Designing a nanobody against a DUF2271 domain

The site on this DUF2271 domain-containing protein from Chloroflexota poses a mixed chemical problem. Its strands present aromatic and aliphatic side chains next to charged ones, and its loops offer backbone groups that need hydrogen-bond partners. A binder has to cover the greasy patches while compensating the polar groups it strips of water. All structures here are modeled, and every effect on binding is an estimate that no experiment has tested.

Target sequence: MLRLTLYWQAQKEMEASYKVFTHLLDENSRLWGQKDDIPCKGRHPTTEWLPGEVVVDEYEIAVKPDAPSGEYVLEVGMYDAATGERLPVYINGQRSPGDRVLLEPSIVVKRQGEG

Starting nanobody: QVQLQESGGGLVQAGDSLRLSCAASGRTFDVPIMGWFRQAPGKEREFVAASSRSTFYADSVKGRFTISRNNAKNTVYLQMNSLKPEDTAVYYCVAMDALDPNGDLVSPSKVYWGQGTQVTVSS

Backbone model:
């Protein structure tokens, strides 16, 4: 089980409610954990965010029990649940590949009793 | 945007081989995984093979199909040996940013599809 806290700050009012995706990826970009939700466990949709407001958003991400030992990366972002389309992400003014934030540091997964 | 162009499909007899090619252009660094899905008449699309840092295959094609990649040309190949009538399908090249361990697409994700190329295997 991974625990993740995200801090969001709205720059403008939003007309659509977006979901957050959280993906645990291995070095082959294979998915081994996921928790998607409307912010604050569904209680604070992005349509309610005020400009300048900081929203504290917490996730518990279950890791698949057969996940191999190794290094993983968590990717996060937002998407329109009706279309499945990710919102664009910019880091230091540059469009992030895949429209996601790759969180640092990487996560080490160790499987007890496998080795 | 990523554009995918497949080639190499056709009509063959059971036991024959075919090699499919897929050339990618555009923002290909957004999508580290290239691979193939197929769709037989009346069935849903199913995973065939994918290449990233390593390769993996659907159980139904292991040992018969080989995926390979030429990074300099942004091209992925599917060598299909020992073809069977049940391999008949439209084969779609796909480029994507993630894939689950069972070969299912991740949602949400960046996924780009080619137009598809028909492979028909007669008995």
């Amino acid at each position: 089980m991974l625990r993740l806290t995200l801090y969001w700050q709205a720059q403008k009012e939003m007309e659509a409610s977006y979901k957050v995706f959280t993906h645990l990826l291995d070095e082959n970009s294979r998915l081994w954990g996921q928790k998607d939700d409307i912010p604050c466990k569904g209680r604070h949709p992005t349509t309610e965010w005020l400009p300048g407001e900081v929203v504290v958003d917490e996730y518990e991400i279950a890791v698949k029990p057969d996940a191999p030992s190794g290094e993983y990366v968590l990717e996060v972002g937002m998407y329109d649940a009706a279309t499945g389309e990710r919102l664009p992400v910019y880091i230091n003014g540059q469009r992030s590949p895949g429209d996601r934030v790759l969180l640092e540091p990487s996560i080490v997964v160790k499987r007890q009793g496998e080795g | 945007q990523v554009q995918l162009q497949e080639s190499g499909g056709g009509l063959v007899q059971a036991g024959d081989s075919l090699r499919l090619s897929c050339a990618a252009s555009g923002r290909t660094f957004d999508v580290p995984i290239m691979g193939w899905f197929r769709q037989a008449p009346g069935k849903e699309r199913e995973f065939v093979a994918a290449s990233s840092r390593s390769t993996f295959y659907a159980d139904s094609v292991k040992g018969r199909f080989t995926i390979s990649r030429n990074n300099a040309k942004n091209t992925v190949y599917l060598q299909m040996n020992s073809l069977k009538p049940e391999d008949t399908a439209v084969y779609y090249c796909v480029a994507m940013d993630a894939l689950d361990p069972n070969g299912d697409l991740v949602s949400p994700s960046k996924v780009y599809w080619g137009q598809g190329t028909q492979v028909t295997v007669s008995s």

Residues are numbered sequentially along each chain, with no antibody numbering scheme. In the starting model, the binder's CDR1 lies against target Pro97 and Gly98, and its CDR2 meets the target loop from Glu27 to Arg30. CDR3 pairs with that loop's backbone and reaches across the strands to target Phe21, Tyr79 and Arg86. Each trial mutates the binder and is compared with the parent, the best design so far.

1. All told, the R53N variant is predicted to bind the target about as well as the parent. In CDR2, Arg53 packs against target Glu27, whereas asparagine hydrogen-bonds to that residue's backbone. One modest contact seems to substitute for another, so the long, positive side chain looks dispensable. The parent stays.

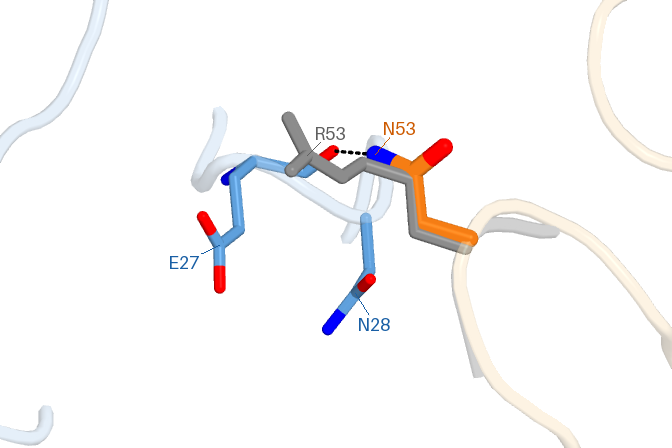
R53N beside target Glu27 and Asn28, with the old side chain in gray, the new one in orange and target residues in blue. Throughout, dashed lines are the polar contacts of just the one model drawn; some don't hold up in repeat predictions, and the text doesn't count them.

2. S109G: a better binder, by prediction. Ser109 in CDR3 only grazes target Arg86, and glycine grazes both Arg86 and Gly84. The neighboring binder Pro108 gains packing against target His23, while CDR1 and CDR2 give up contacts with target Pro97, Glu27 and Asn28. Glycine has no side chain and allows unusual backbone angles, which may let CDR3 settle better against the strands. S109G is carried forward.

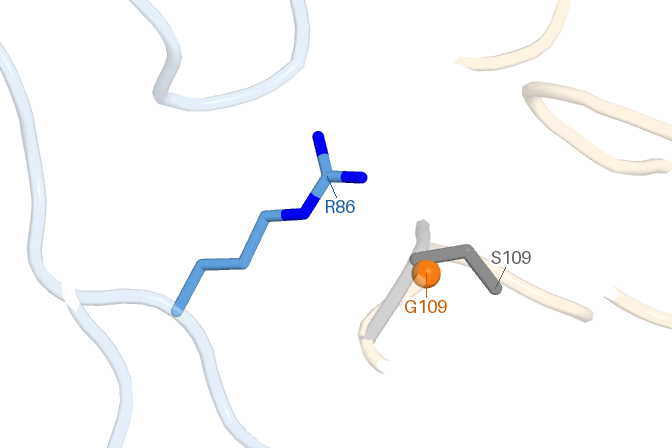
S109G next to target Arg86.

3. It would seem that K110T leaves predicted affinity about where it was. Lys110 in CDR3 packs against target Gly98 and Asp99 and forms a salt bridge with the latter, but it also sits near the like charge of target Arg95. Threonine makes no lasting contact. Binder Asp30 exchanges its hydrogen bond to target Gly98 for packing on Pro97, and CDR2 recovers contacts with target Glu27 and Asn28. Those gains, with relief of the repulsion, may offset the lost bridge. The parent keeps Lys110.

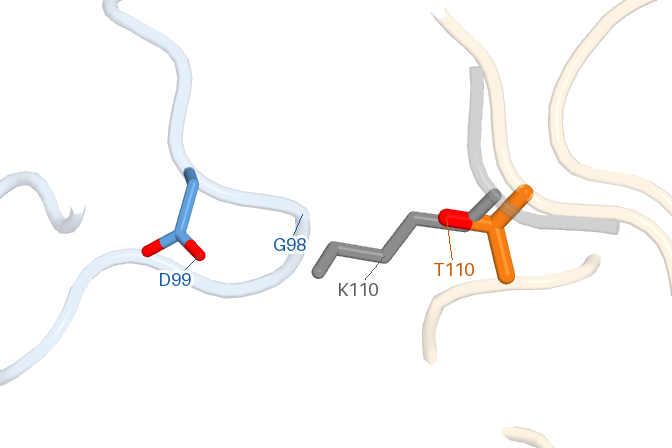
K110T with target Gly98 and Asp99.

4. My guess, going by the prediction, is that G109W greatly weakens binding. Gly109 lightly touches target Gly84 and Arg86, but with tryptophan the model finds no reliable placement for the binder, so there are no new contacts to read. Since glycine also outperforms serine here, the position probably needs minimal bulk or a flexible backbone. Gly109 stays.

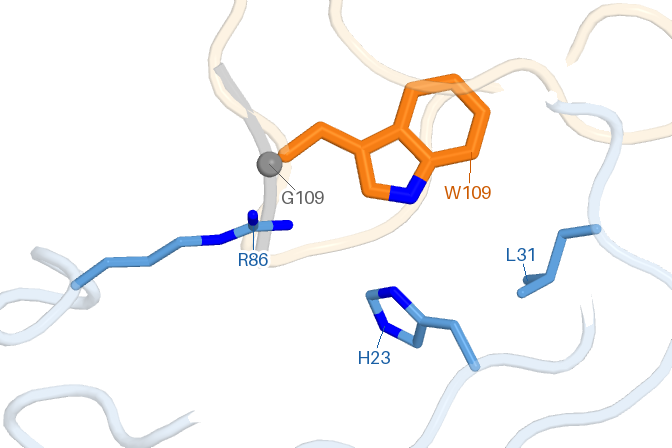
G109W with target His23, Leu31 and Arg86.

5. In the A98Y variant, the modeled interaction with the target is severely weakened. Ala98 in CDR3 just brushes target Leu25 and Ser29, and the tyrosine variant cannot be docked with confidence. A light contact does not guarantee room for an aromatic ring, and crowding is a plausible cause. The mutation is dropped.

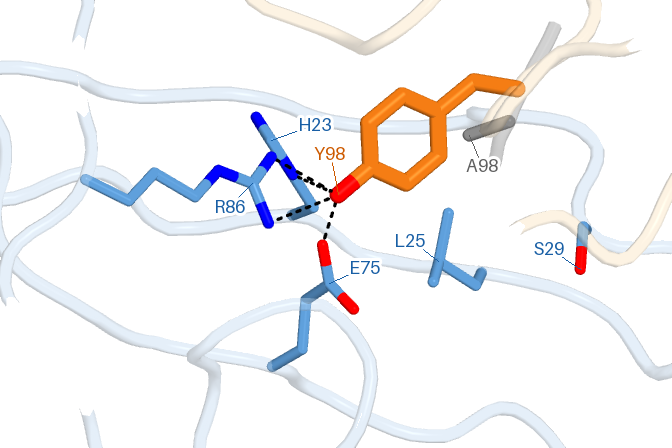
A98Y amid target His23, Leu25, Ser29, Glu75 and Arg86.

6. All told, the R53V+A98V variant is predicted to bind the target more strongly. Binder Val98 packs against target Leu25, which alanine only brushed, suggesting space for a small branched hydrocarbon where tyrosine is too large. In CDR2, Arg53 was hardly touching target Glu27 and Asn28, whereas Val53 makes a backbone hydrogen bond to Asn28. Binder Ser52 and Ser54 also rearrange their contacts with Asn28, and binder Pro101 loses its packing on target Lys64. The credit cannot be divided between the two valines, and both enter the parent.

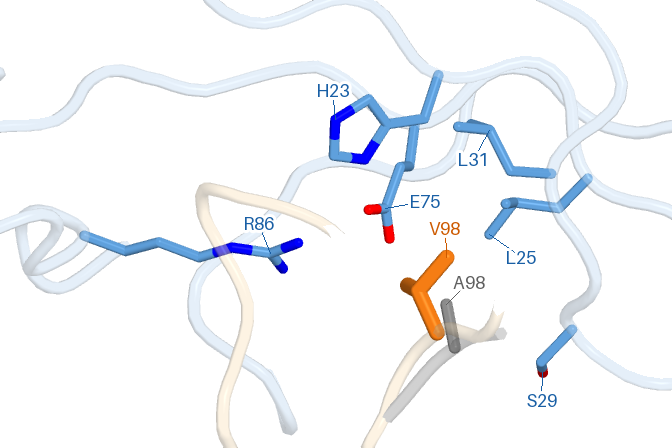
A98V amid target His23, Leu25, Ser29, Leu31, Glu75 and Arg86.

7. D97N: a better binder in the model. Asp97 in CDR3 forms a salt bridge with target Arg86, while asparagine only skims target Ser29, Arg86 and Gly98. The contacts alone do not explain the gain. However, the starting model places this aspartate near target Glu75, and a partly buried carboxylate is costly to desolvate. A neutral amide of similar shape may avoid costs that the bridge does not repay. Asn97 is carried forward.

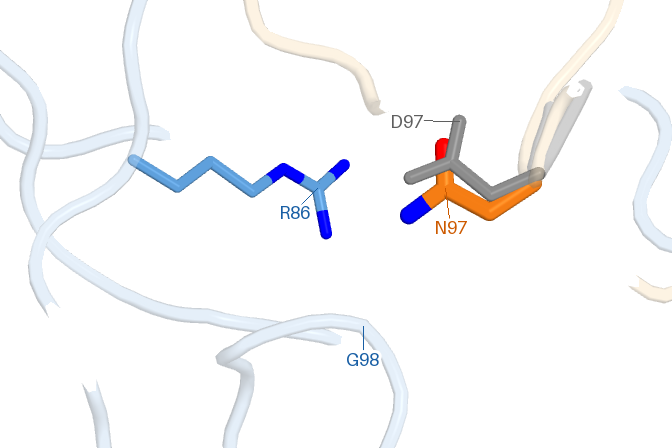
D97N with target Arg86 and Gly98.

8. It would seem that P101T leaves computed affinity essentially unchanged. Pro101 in CDR3 packs against target Leu31 and Trp32. Threonine keeps the Trp32 contact, loses Leu31, and hydrogen-bonds to target Lys64 and, through its backbone, to target Arg30. Binder Leu99 and Asp100 also gain contacts with Arg30. The new polar contacts apparently do no more than make up for the proline's packing and rigidity, and the parent stays.

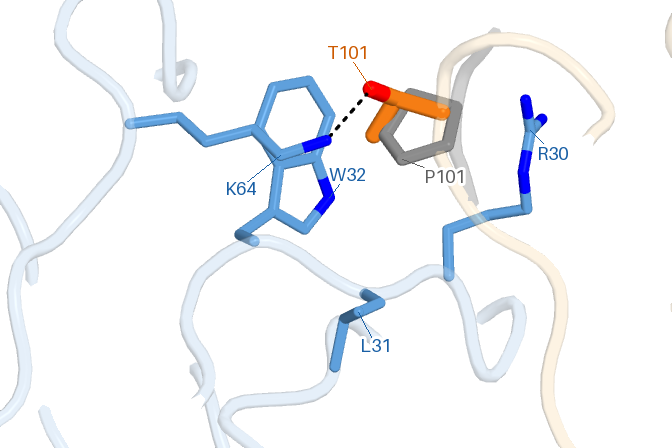
P101T with target Arg30, Leu31, Trp32 and Lys64.

9. My guess from the model is that D100H+P108A leaves binding much the same. Binder Asp100 forms a salt bridge with target Lys64, whereas histidine packs on target Leu31. Binder Pro108 lies against target Phe21, His23, Tyr79 and Arg86. Alanine keeps Phe21, Tyr79 and the backbone hydrogen bond to Arg86, although binder Ser107 loses its bond to target Gln34. A small nonpolar residue seems adequate at 108, but the two mutations could be compensating for each other. Neither is kept.

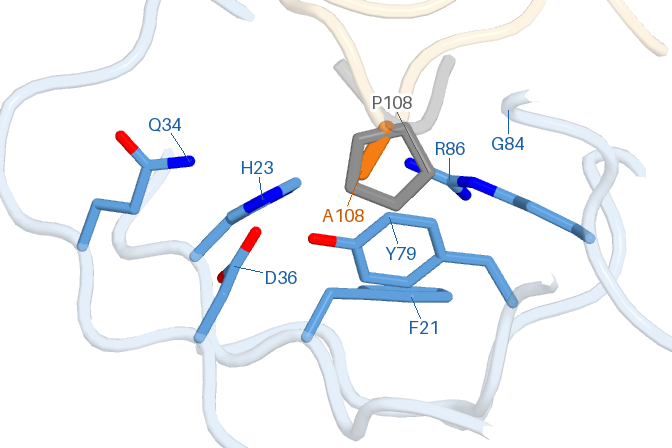
P108A with target Phe21, His23, Tyr79 and Arg86.

10. In the V53T variant, the predicted interaction with the target is weakened. Threonine retains valine's backbone hydrogen bond to target Asn28 and adds a bond to the backbone of target Glu27, while binder Pro101 regains packing on target Lys64. These contacts do not account for the loss. The two side chains have nearly the same shape, so perhaps the hydroxyl gives up more in hydration than its new bond returns. Val53 stays.

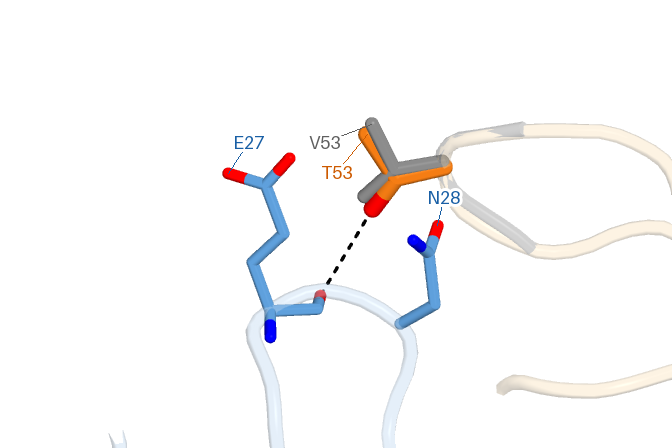
V53T beside target Glu27 and Asn28.

11. All told, the P108H variant is expected to bind the target far more weakly. Like proline, histidine packs on target Phe21, His23 and Tyr79 and keeps the backbone bond to Arg86. It loses the packing on Arg86 but adds hydrogen bonds to target His23 and Asp36. Elsewhere, binder Val53 gains contact with target Glu27, while binder Val98, Val106 and Ser107 lose their hold on target Leu25, Leu31 and Gln34, respectively. The larger ring probably wedges CDR3 out of position, so its local gains come at its neighbors' expense. Pro108 stays.

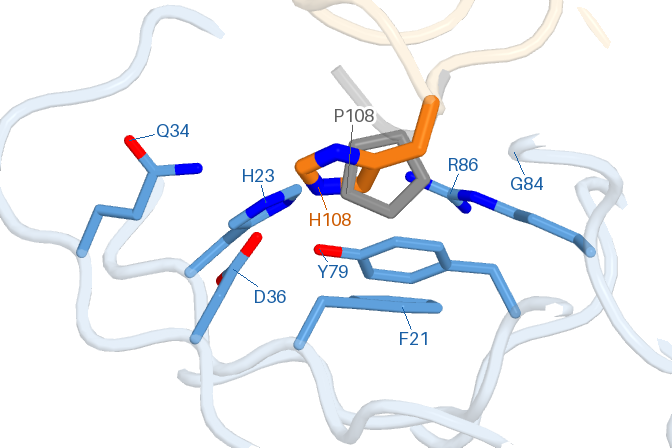
P108H with target Phe21, His23, Asp36, Tyr79 and Arg86.

12. D30Q+K110W: a much worse binder, as predicted by the model. In the parent, Asp30 in CDR1 hydrogen-bonds to the backbone of target Gly98, and Lys110 engages target Gly98 and Asp99. The variant yields no trustworthy binding arrangement. Both mutations alter the grip on one target loop, and tryptophan may crowd it in a way threonine does not, but neither can be blamed alone. Both are dropped.

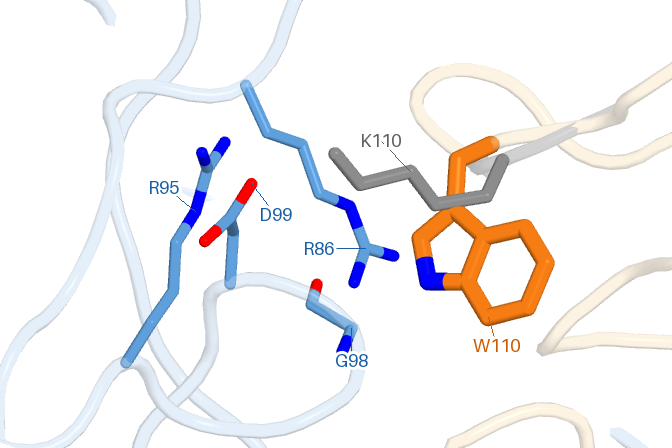
K110W with target Arg86, Arg95, Gly98 and Asp99.

13. It would seem that D30L+S54R leaves predicted affinity lower. Binder Leu30 packs on target Pro97, but its side chain cannot replace aspartate's hydrogen bond to target Gly98. In CDR2, Arg54 keeps serine's backbone bond to target Asn28 while bringing a positive charge close to target Arg30, and binder Ser52 loses a bond to Asn28. Repulsion, lost hydrogen bonds or both could be responsible. The parent is unchanged.

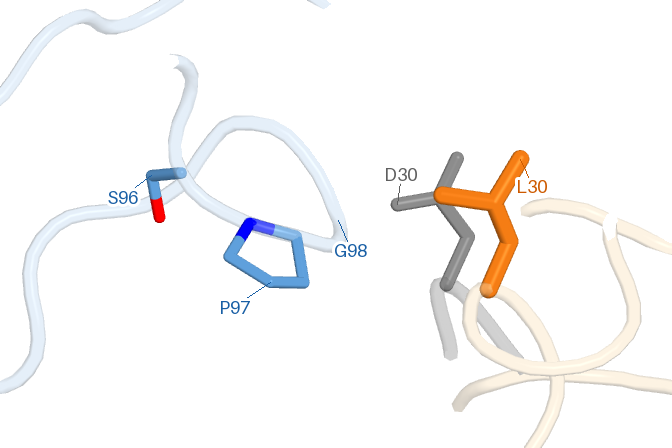
D30L with target Ser96, Pro97 and Gly98.

14. My guess, on the modeled result, is that L99F+K110T sharply weakens binding. Binder Phe99 preserves leucine's backbone pairing with target Ser29 and Leu31 and adds packing on target Arg30. Thr110 gives up the bridge to target Asp99 and scarcely reaches Gly98. Binder Asp30 and Ser52 also lose hydrogen bonds, to target Gly98 and Asn28. K110T alone was neutral in an earlier parent, so suspicion falls on the phenylalanine or the combination, though its own contacts show no obvious fault. Neither mutation is kept.

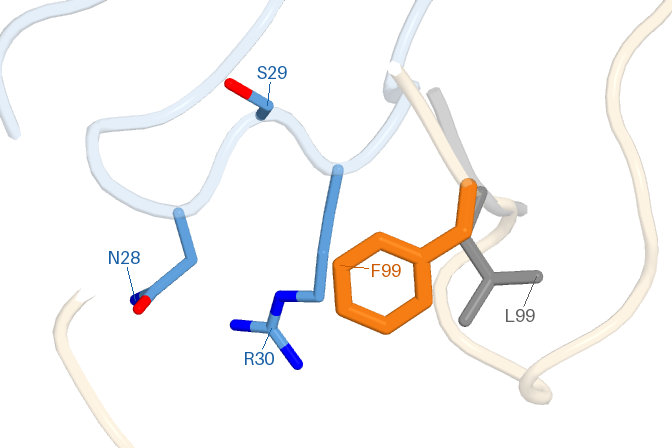
L99F with target Asn28, Ser29 and Arg30.

15. In the S54R+P108L variant, the computed interaction with the target is greatly weakened. The parent's Ser54 bonds to target Asn28 and its Pro108 sits against the target's aromatic patch, but the variant has no dependable docked structure. Arg54 still allowed docking in trial 13, which suggests that leucine, like histidine, overfills position 108. The mutations are not separated here, and both are dropped.

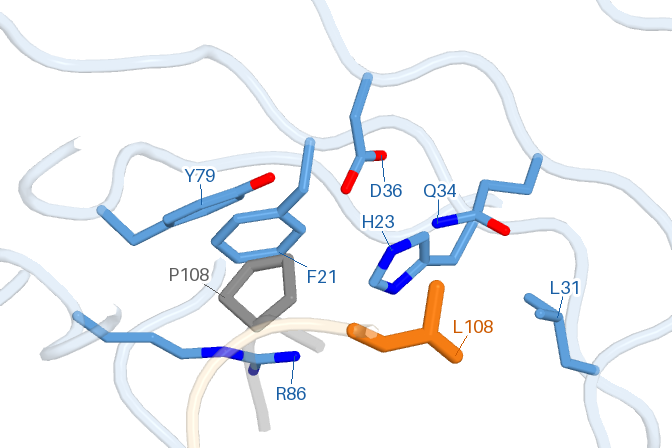
P108L with target Phe21, His23, Tyr79 and Arg86.

16. All told, the V53R+N97D variant is predicted to bind the target more weakly. Both mutations restore starting residues. Binder Arg53 keeps the backbone bond to target Asn28 and adds packing and a salt bridge with target Glu27. Binder Asp97 replaces asparagine's light contacts with the bridge to target Arg86. The loss agrees with trial 7, although the arginine's share is unknown, and it shows that added salt bridges need not improve a design. The parent stays.

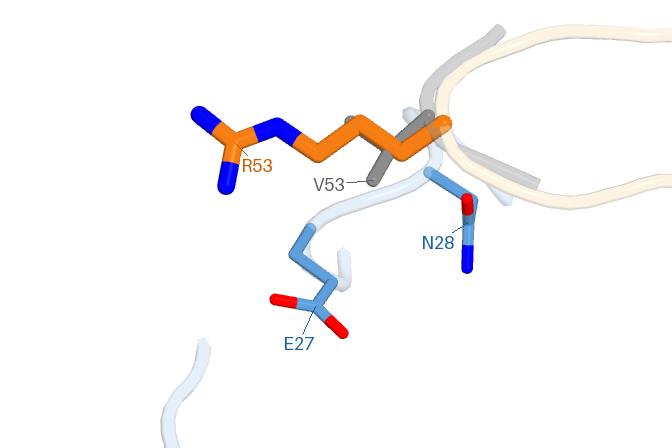
V53R beside target Glu27 and Asn28.

The best design overall is that of trial 7, carrying R53V+D97N+A98V+S109G. Its interface is modeled with confidence, and it is predicted to bind far better than the starting nanobody.

Final nanobody: QVQLQESGGGLVQAGDSLRLSCAASGRTFDVPIMGWFRQAPGKEREFVAASSVSTFYADSVKGRFTISRNNAKNTVYLQMNSLKPEDTAVYYCVAMNVLDPNGDLVSPGKVYWGQGTQVTVSS

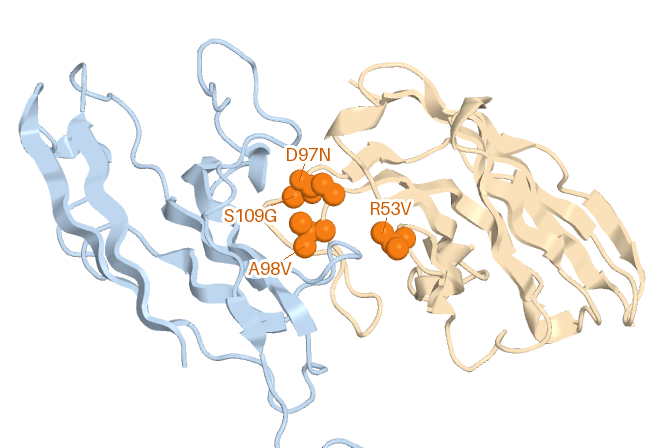
The whole final complex, with the target in pale blue, the binder in pale orange and side chains that differ from the start as orange spheres.

What this target wants, as far as the predictions go, is a close fit from compact side chains. CDR3 carries most of the interface. Binder Leu99 pairs with the backbone of target Ser29 and Leu31, binder Val98 covers target Leu25, and binder Pro101 and Val106 pack on target Leu31. Binder Pro108 sits against target Phe21, His23, Tyr79 and Arg86. The predictions favor a small aliphatic residue at 98, proline or perhaps alanine at 108, glycine at 109, and neutral asparagine over aspartate at 97. Threonine is tolerated at 101.

Around this core, binder residues 52 to 54 hold target Asn28 with hydrogen bonds, and valine is favored over threonine at 53. Binder Asp30 and Lys110 engage target Gly98 and Asp99, although the lysine appears replaceable. The predictions argue against bulky side chains at binder positions 98, 108 and 109 and, less firmly because those mutations come in pairs, against aromatic rings at 99 and 110 or arginine at 54. They give no reason to add a salt bridge or hydrogen bond for its own sake, especially when it disturbs the packing nearby.